The target is an endonuclease domain-containing protein from Alphaproteobacteria, possibly a single domain of a longer chain. Its binding site is a mostly helical surface that mixes charged and nonpolar side chains, and the binder is a nanobody of 118 residues. The structures and binding effects described here were computed, not observed in experiments.

Target sequence: MSRISPITRSRARELRAEMTPQERQVWAGLRDMNRAMGTHFRRQAPIGPFIADFVDYGRRLVVEIDGGQHGGSDDAARDRFLRAQGFRVLRFWNSDVTGNLDGVLQVVLEAVEAR

Starting nanobody sequence: QVQLVEYGGGSVQAGGYLRLSCVASGSTSSIGSIGWYRQAPGKERELVASIFSLGLIIYADSVKGRFTISRDNAKNTVYLQMNSLKPEDTAVYYCAANLVGDFWNEYWGQGTQVTVSS

The predicted pose of the binder on its target:
């Protein structure tokens, strides 16, 4: 059991569960999908050793908003793990959200409806 | 800093139609989305339809094909055209706005009653 301590994990999320402006914009759309269509997107949700920005566990759909390059190899390993668990991963840059939120949400909506 | 007022509620018979208006005032340039919600007595408020700033629309499954949401930015007004109304559409209808960058606060109107008699 090599998990982060309960204090660090719980407190960090609760006290600093701050979404970026782009994540907040995307969340507004995902929340509306939850309210209208019966999706169950959750924020900052664990999948194995990773925390996904947004996930609908039932549809096995992950949405990730990337604010910048912090390690391409970390993203690749993360994506391989998520896909091995049967998740579809939709990844968008912050610039995609800022420039075309509706397009980002349309891609997610199409993925939701394909299941 | 945003005020919303609903108009157009009323009573109609099943199969009829109504058009609701949601007029926004105040800091309207910061609105990222506007949605219509409804709440029947004893039930939780549910999203009926929402429209985003560039025109993406989300509908509840129960109203697809019958209801149409639209927007007139010059008038800061969002409309809900409700066709083929059923008694189960009876509710108080509210509009709500989410502001860009203010995800935690939703701004709500006071609601307008829609009654559909069989």

Residues are numbered sequentially along each chain, without an antibody numbering scheme. Every substitution was made in the nanobody and compared with the working design, the best found up to that point.

Round 1 tested F52L in CDR2, where the phenylalanine lay against target A28, G29 and L105. Versus the working design, the variant was predicted to be a far weaker binder. No reliable bound structure emerged. Leucine probably could not cover the flat patch offered by alanine and glycine as a ring does.

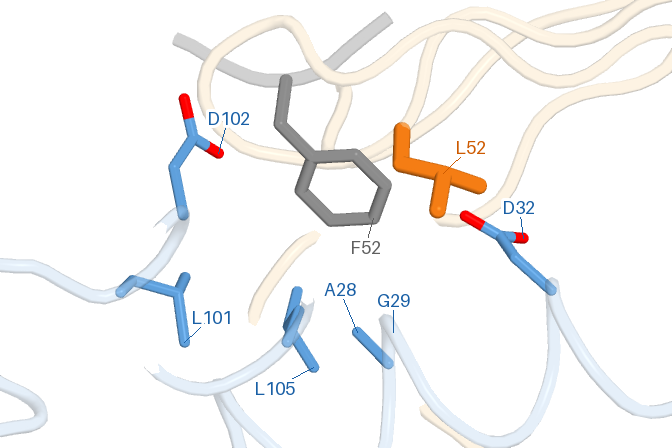
F52L near target A28, G29 and L105, with the old side chain gray, the new one orange and target residues blue. Each close-up shows one of several predicted models, with close polar atoms joined by dashes; the text counts only contacts that most of the models share.

Round 2 made N98T in CDR3, replacing an asparagine hydrogen-bonded to target R31. The predicted effect was little change in binding, and N98 was retained. Threonine only grazed R31, which suggested that the hydrogen bond was dispensable if another small polar residue filled the space.

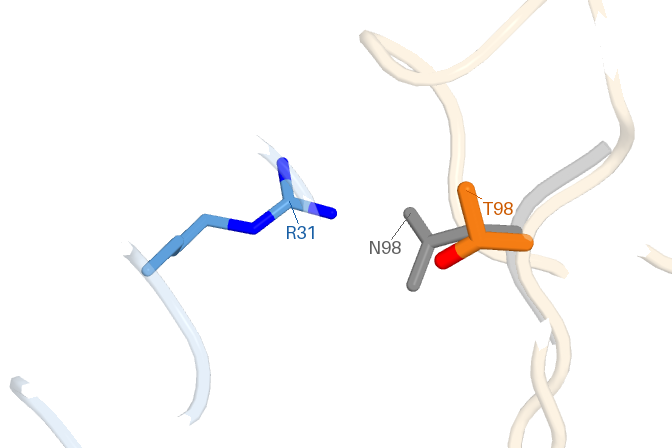
N98T beside target R31.

In round 3, I58L altered a CDR2 residue resting on target M33 and M37. In the model, this binder fell far short of the working design and had no dependable placement. The two side chains are isomers, so the methionine patch probably depended on shape, with isoleucine branching closer to the backbone.

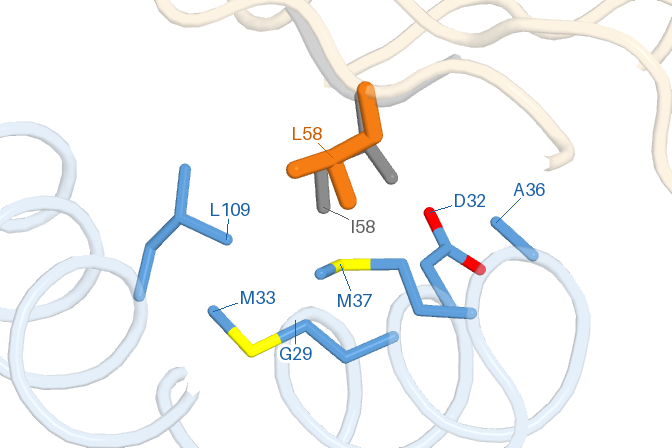
I58L among target residues including M33 and M37.

Round 4 tried F52I at the ring covering target A28, G29 and L105. According to the model, it greatly diminished binding. The complex could not be placed with confidence, and a second aliphatic replacement pointed again to a need for a broad, flat face.

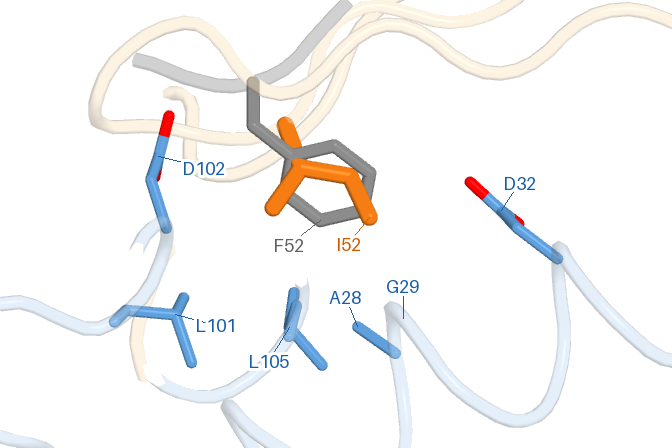
F52I laid onto the earlier design's pose, near target A28, G29 and L105.

Round 5 introduced S50Q in CDR2, where serine hydrogen-bonded to target D32. Were the binder to take on this substitution, the expected result would be a large loss of binding. Its position on the target became uncertain. Glutamine can also donate hydrogen bonds, but was probably too long for the gap.

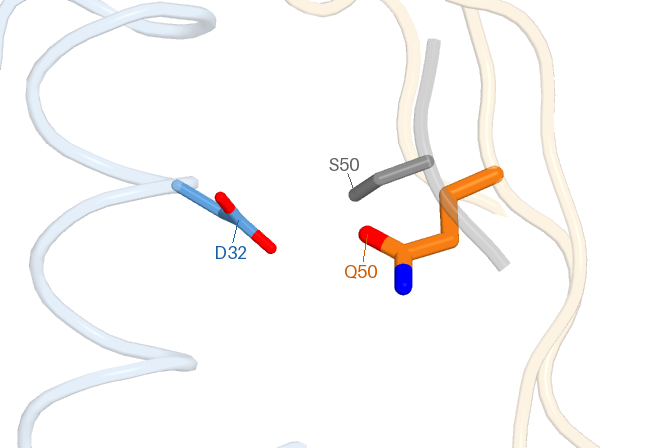
S50Q beside target D32.

In round 6, N98R replaced the hydrogen-bond partner of target R31. The variant was predicted to be a weaker binder than the working design, and no convincing complex formed. A long, positive side chain was probably both crowded and repelled near target R31 and R35.

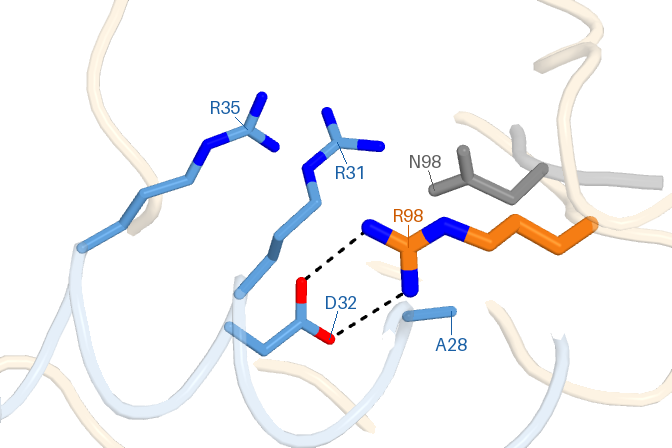
N98R near target A28, R31, D32 and R35.

Round 7 made E106L in CDR3, where glutamate formed salt bridges with target R31 and R35. The computed effect was much weaker binding. No trustworthy structure was obtained, but leucine cannot pair with either arginine, so the loss of charge complementarity was the likely cause.

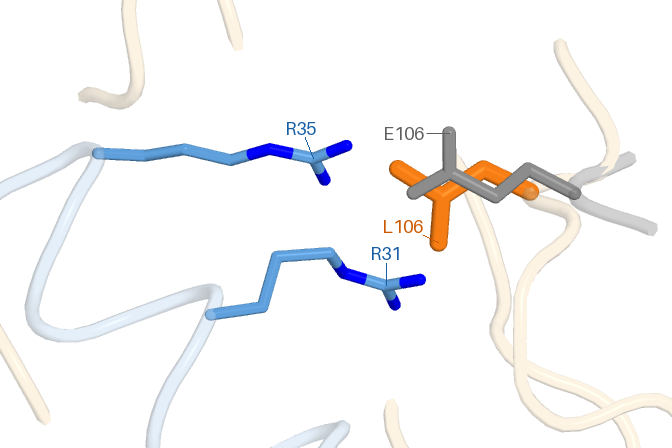
E106L laid onto the earlier design's pose, near target R31 and R35.

Round 8 tested S50F at the serine bonded to target D32. This binder badly underperformed the working design in the prediction, with no well-defined binding mode. Phenylalanine removed the hydroxyl and added bulk. Together with glutamine, it suggested that little room existed beside the aspartate.

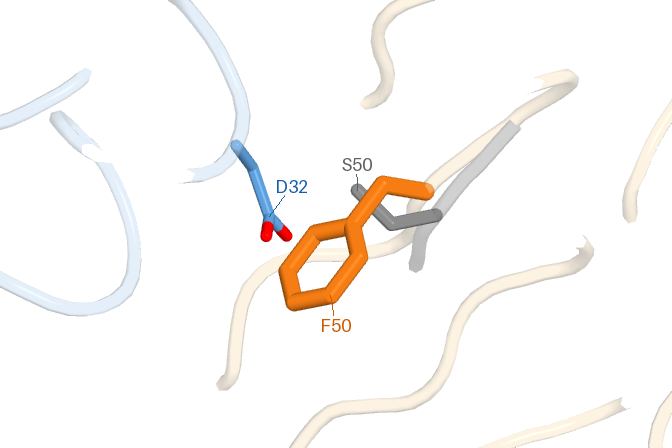
S50F laid onto the earlier design's pose, beside target D32.

Round 9 introduced L54R in CDR2, where leucine leaned on target D102 and hydrogen-bonded to it through the backbone. The model indicated enhanced binding, and the variant became the working design. Arginine kept both interactions and added a hydrogen bond to the backbone of target G99. Its long stem apparently did the work of leucine while its polar tip reached a new partner.

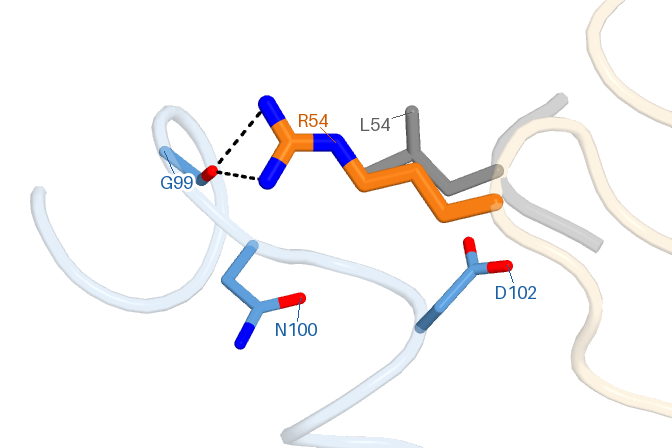
L54R near target G99, N100 and D102.

In round 10, N98L replaced the asparagine bonded to target R31. Adopting it would be expected to cost a great deal of binding. No reliable complex was found. Leucine is only modestly larger than asparagine, so its wholly nonpolar character may have suited the arginine's surroundings poorly.

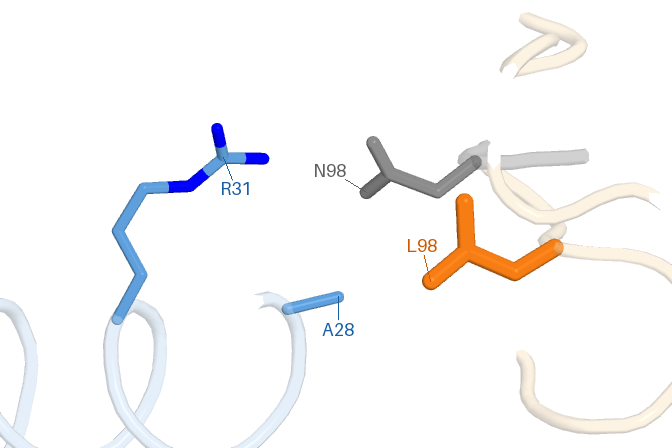
N98L near target A28 and R31.

Round 11 made R54H, exchanging the arginine that contacted target G99 and D102. Against the working design, this was predicted to be a far weaker binder, and its placement was uncertain. Leucine had been tolerated without the G99 bond, so losing that bond was unlikely to be the whole cause. A rigid ring may have fitted against D102 less well than an aliphatic chain.

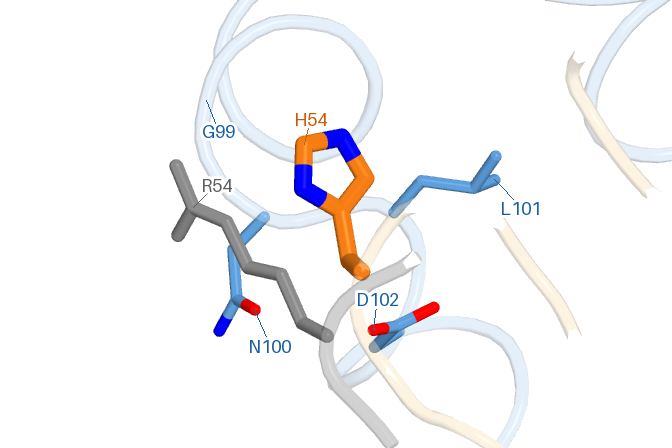
R54H near target G99, N100, L101 and D102.

Round 12 tried N98E at the contact with target R31. The predicted effect was a steep fall in binding, without a dependable bound structure. Although glutamate could in principle pair with arginine, it may have been too long here, or repelled by target D32 and the binder's own E106.

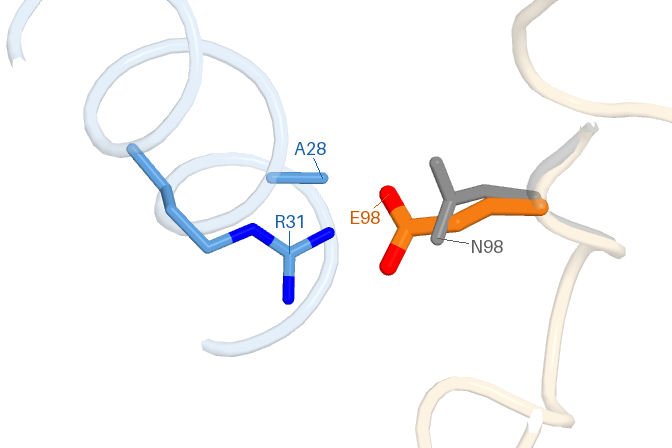
N98E laid onto the earlier design's pose, near target A28 and R31.

In round 13, N98W changed the same partner of target R31. The modelled binder did far worse than the working design and could not be positioned confidently. The large indole probably did not fit, consistent with a position that had accepted only small polar residues.

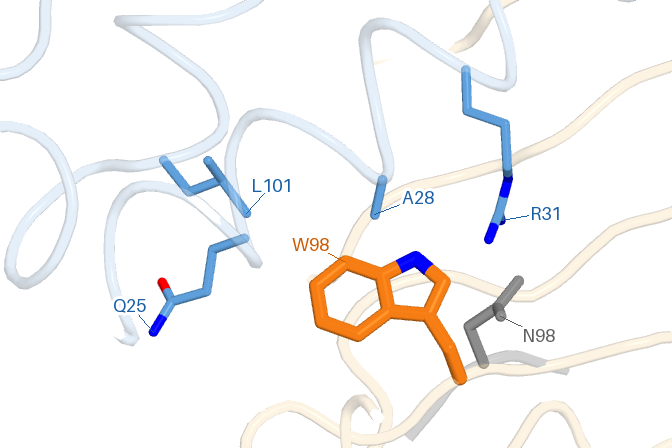
N98W near target Q25, A28, R31 and L101.

Round 14 tested Y59V in CDR2, where tyrosine made only glancing contact with target A36 and M37. The model pointed to improved binding, and V59 joined R54 in the working design. Valine's contact was equally faint, but the neighboring binder residue I58 now also touched target D32. The benefit may have come from a small shift in the strand, though the contacts did not establish this.

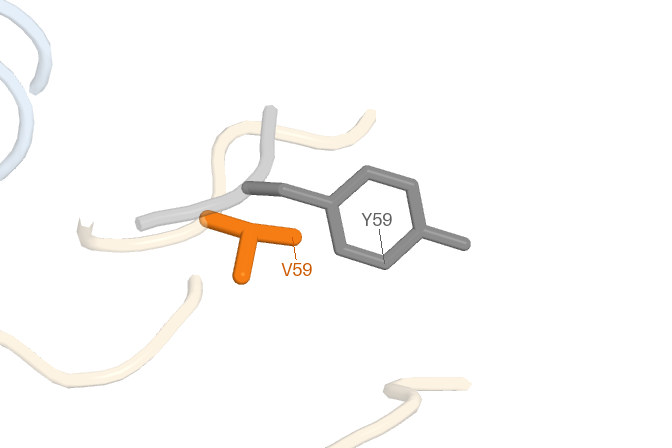
Y59V, with no target residue close enough to be drawn.

Round 15 introduced F52Y, at a ring that now rested on target G29 and L105. With this substitution, a large loss of binding would be expected. Tyrosine kept the L105 contact and formed a hydrogen bond to target D32, but no longer lay on G29. Accommodating the hydroxyl probably displaced the ring, at a cost the new bond did not repay.

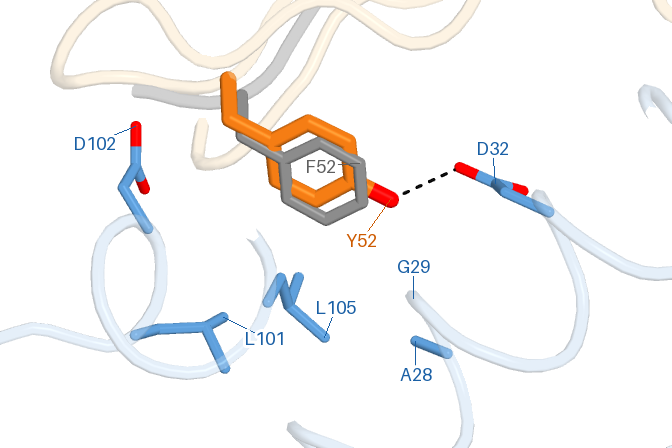
F52Y near target G29, D32 and L105.

Round 16 made N105G in CDR3, at a residue with no consistent target contact. The variant was predicted to bind far more weakly than the working design. Glycine made no steady contact either, but the interface shifted. Binder Y37 gained contacts with target D32 and R35, and binder N98 with target A28. Meanwhile, binder L56 left target Q106, and binder K64 lost its salt bridge to target E113. Glycine may have loosened the loop and so changed how the nanobody sat.

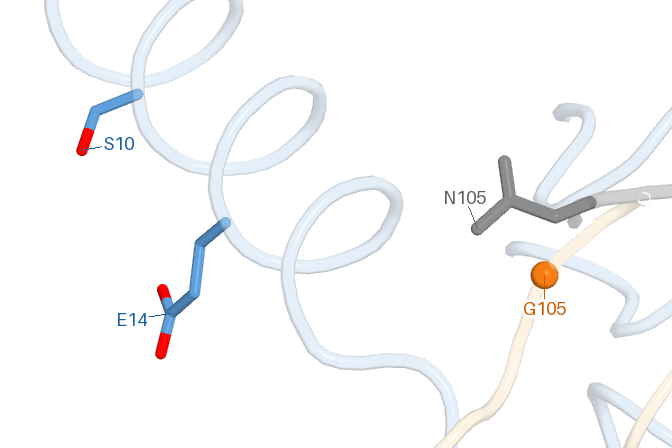
N105G with target S10 and E14.

In round 17, F103P replaced a CDR3 residue that lay against target R24 and A28 and hydrogen-bonded through its backbone to target R31. The computed effect was stronger binding, and P103 entered the working design. Proline kept the A28 contact and the backbone bond, while trading R24 for W27. Binder I58 gained contact with target G29, and binder E106 regained its salt bridge to R31. Proline restricts the backbone, and may have held the loop in a favorable shape while stacking on the tryptophan.

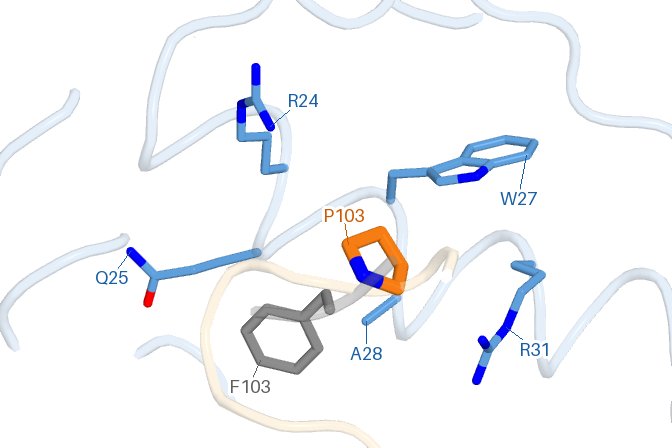
F103P near target R24, W27, A28 and R31.

Round 18 tested V100A in CDR3, where valine touched target Q25. In the prediction, this binder roughly matched the working design, so V100 stayed. Alanine had no consistent contact with the target, implying that the Q25 contact contributed little.

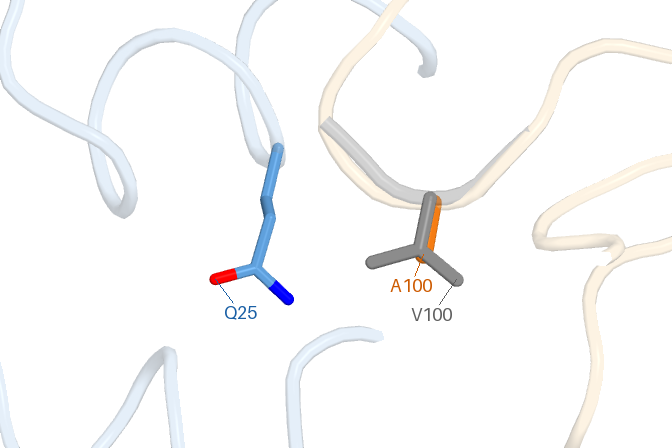
V100A beside target Q25.

The best design overall carried L54R+Y59V+F103P. It was predicted to bind far better than the starting nanobody, with a confidently modelled interface.

Final nanobody sequence: QVQLVEYGGGSVQAGGYLRLSCVASGSTSSIGSIGWYRQAPGKERELVASIFSRGLIIVADSVKGRFTISRDNAKNTVYLQMNSLKPEDTAVYYCAANLVGDPWNEYWGQGTQVTVSS

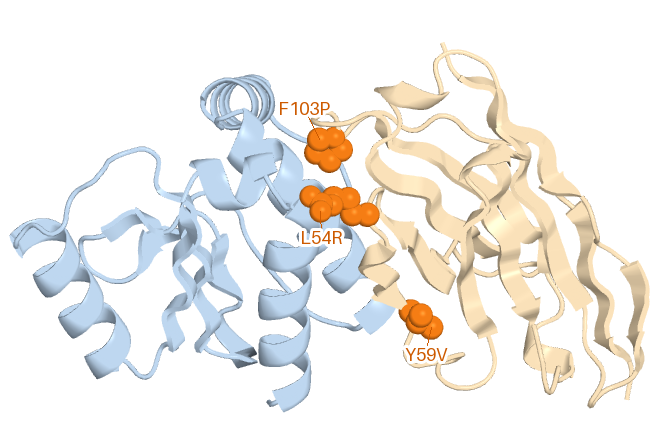
The final complex, with the target pale blue, the binder pale orange and the side chains that differ from the start as orange spheres.

For this target, the predictions favor a closely fitted nonpolar center in CDR2. Binder position 52 needs the unsubstituted ring of phenylalanine over target A28, G29 and L105, and position 58 prefers isoleucine against M33 and M37. Around them, the favored partners are a small serine at 50 for target D32, an acidic residue at 106 for R31 and R35, and arginine at 54 to lie along D102 and reach G99. Position 98 suits a small polar residue, either asparagine or threonine. Proline at 103 and valine at 59 are also favored, perhaps partly for their effects on the binder's shape, while position 100 tolerates alanine.

The predictions disfavor larger side chains at 50, long or nonpolar ones at 98, aliphatic residues or tyrosine at 52, and leucine at 58 or 106. They also disfavor histidine at 54 and glycine at 105, even though the latter position makes no steady contact with the target.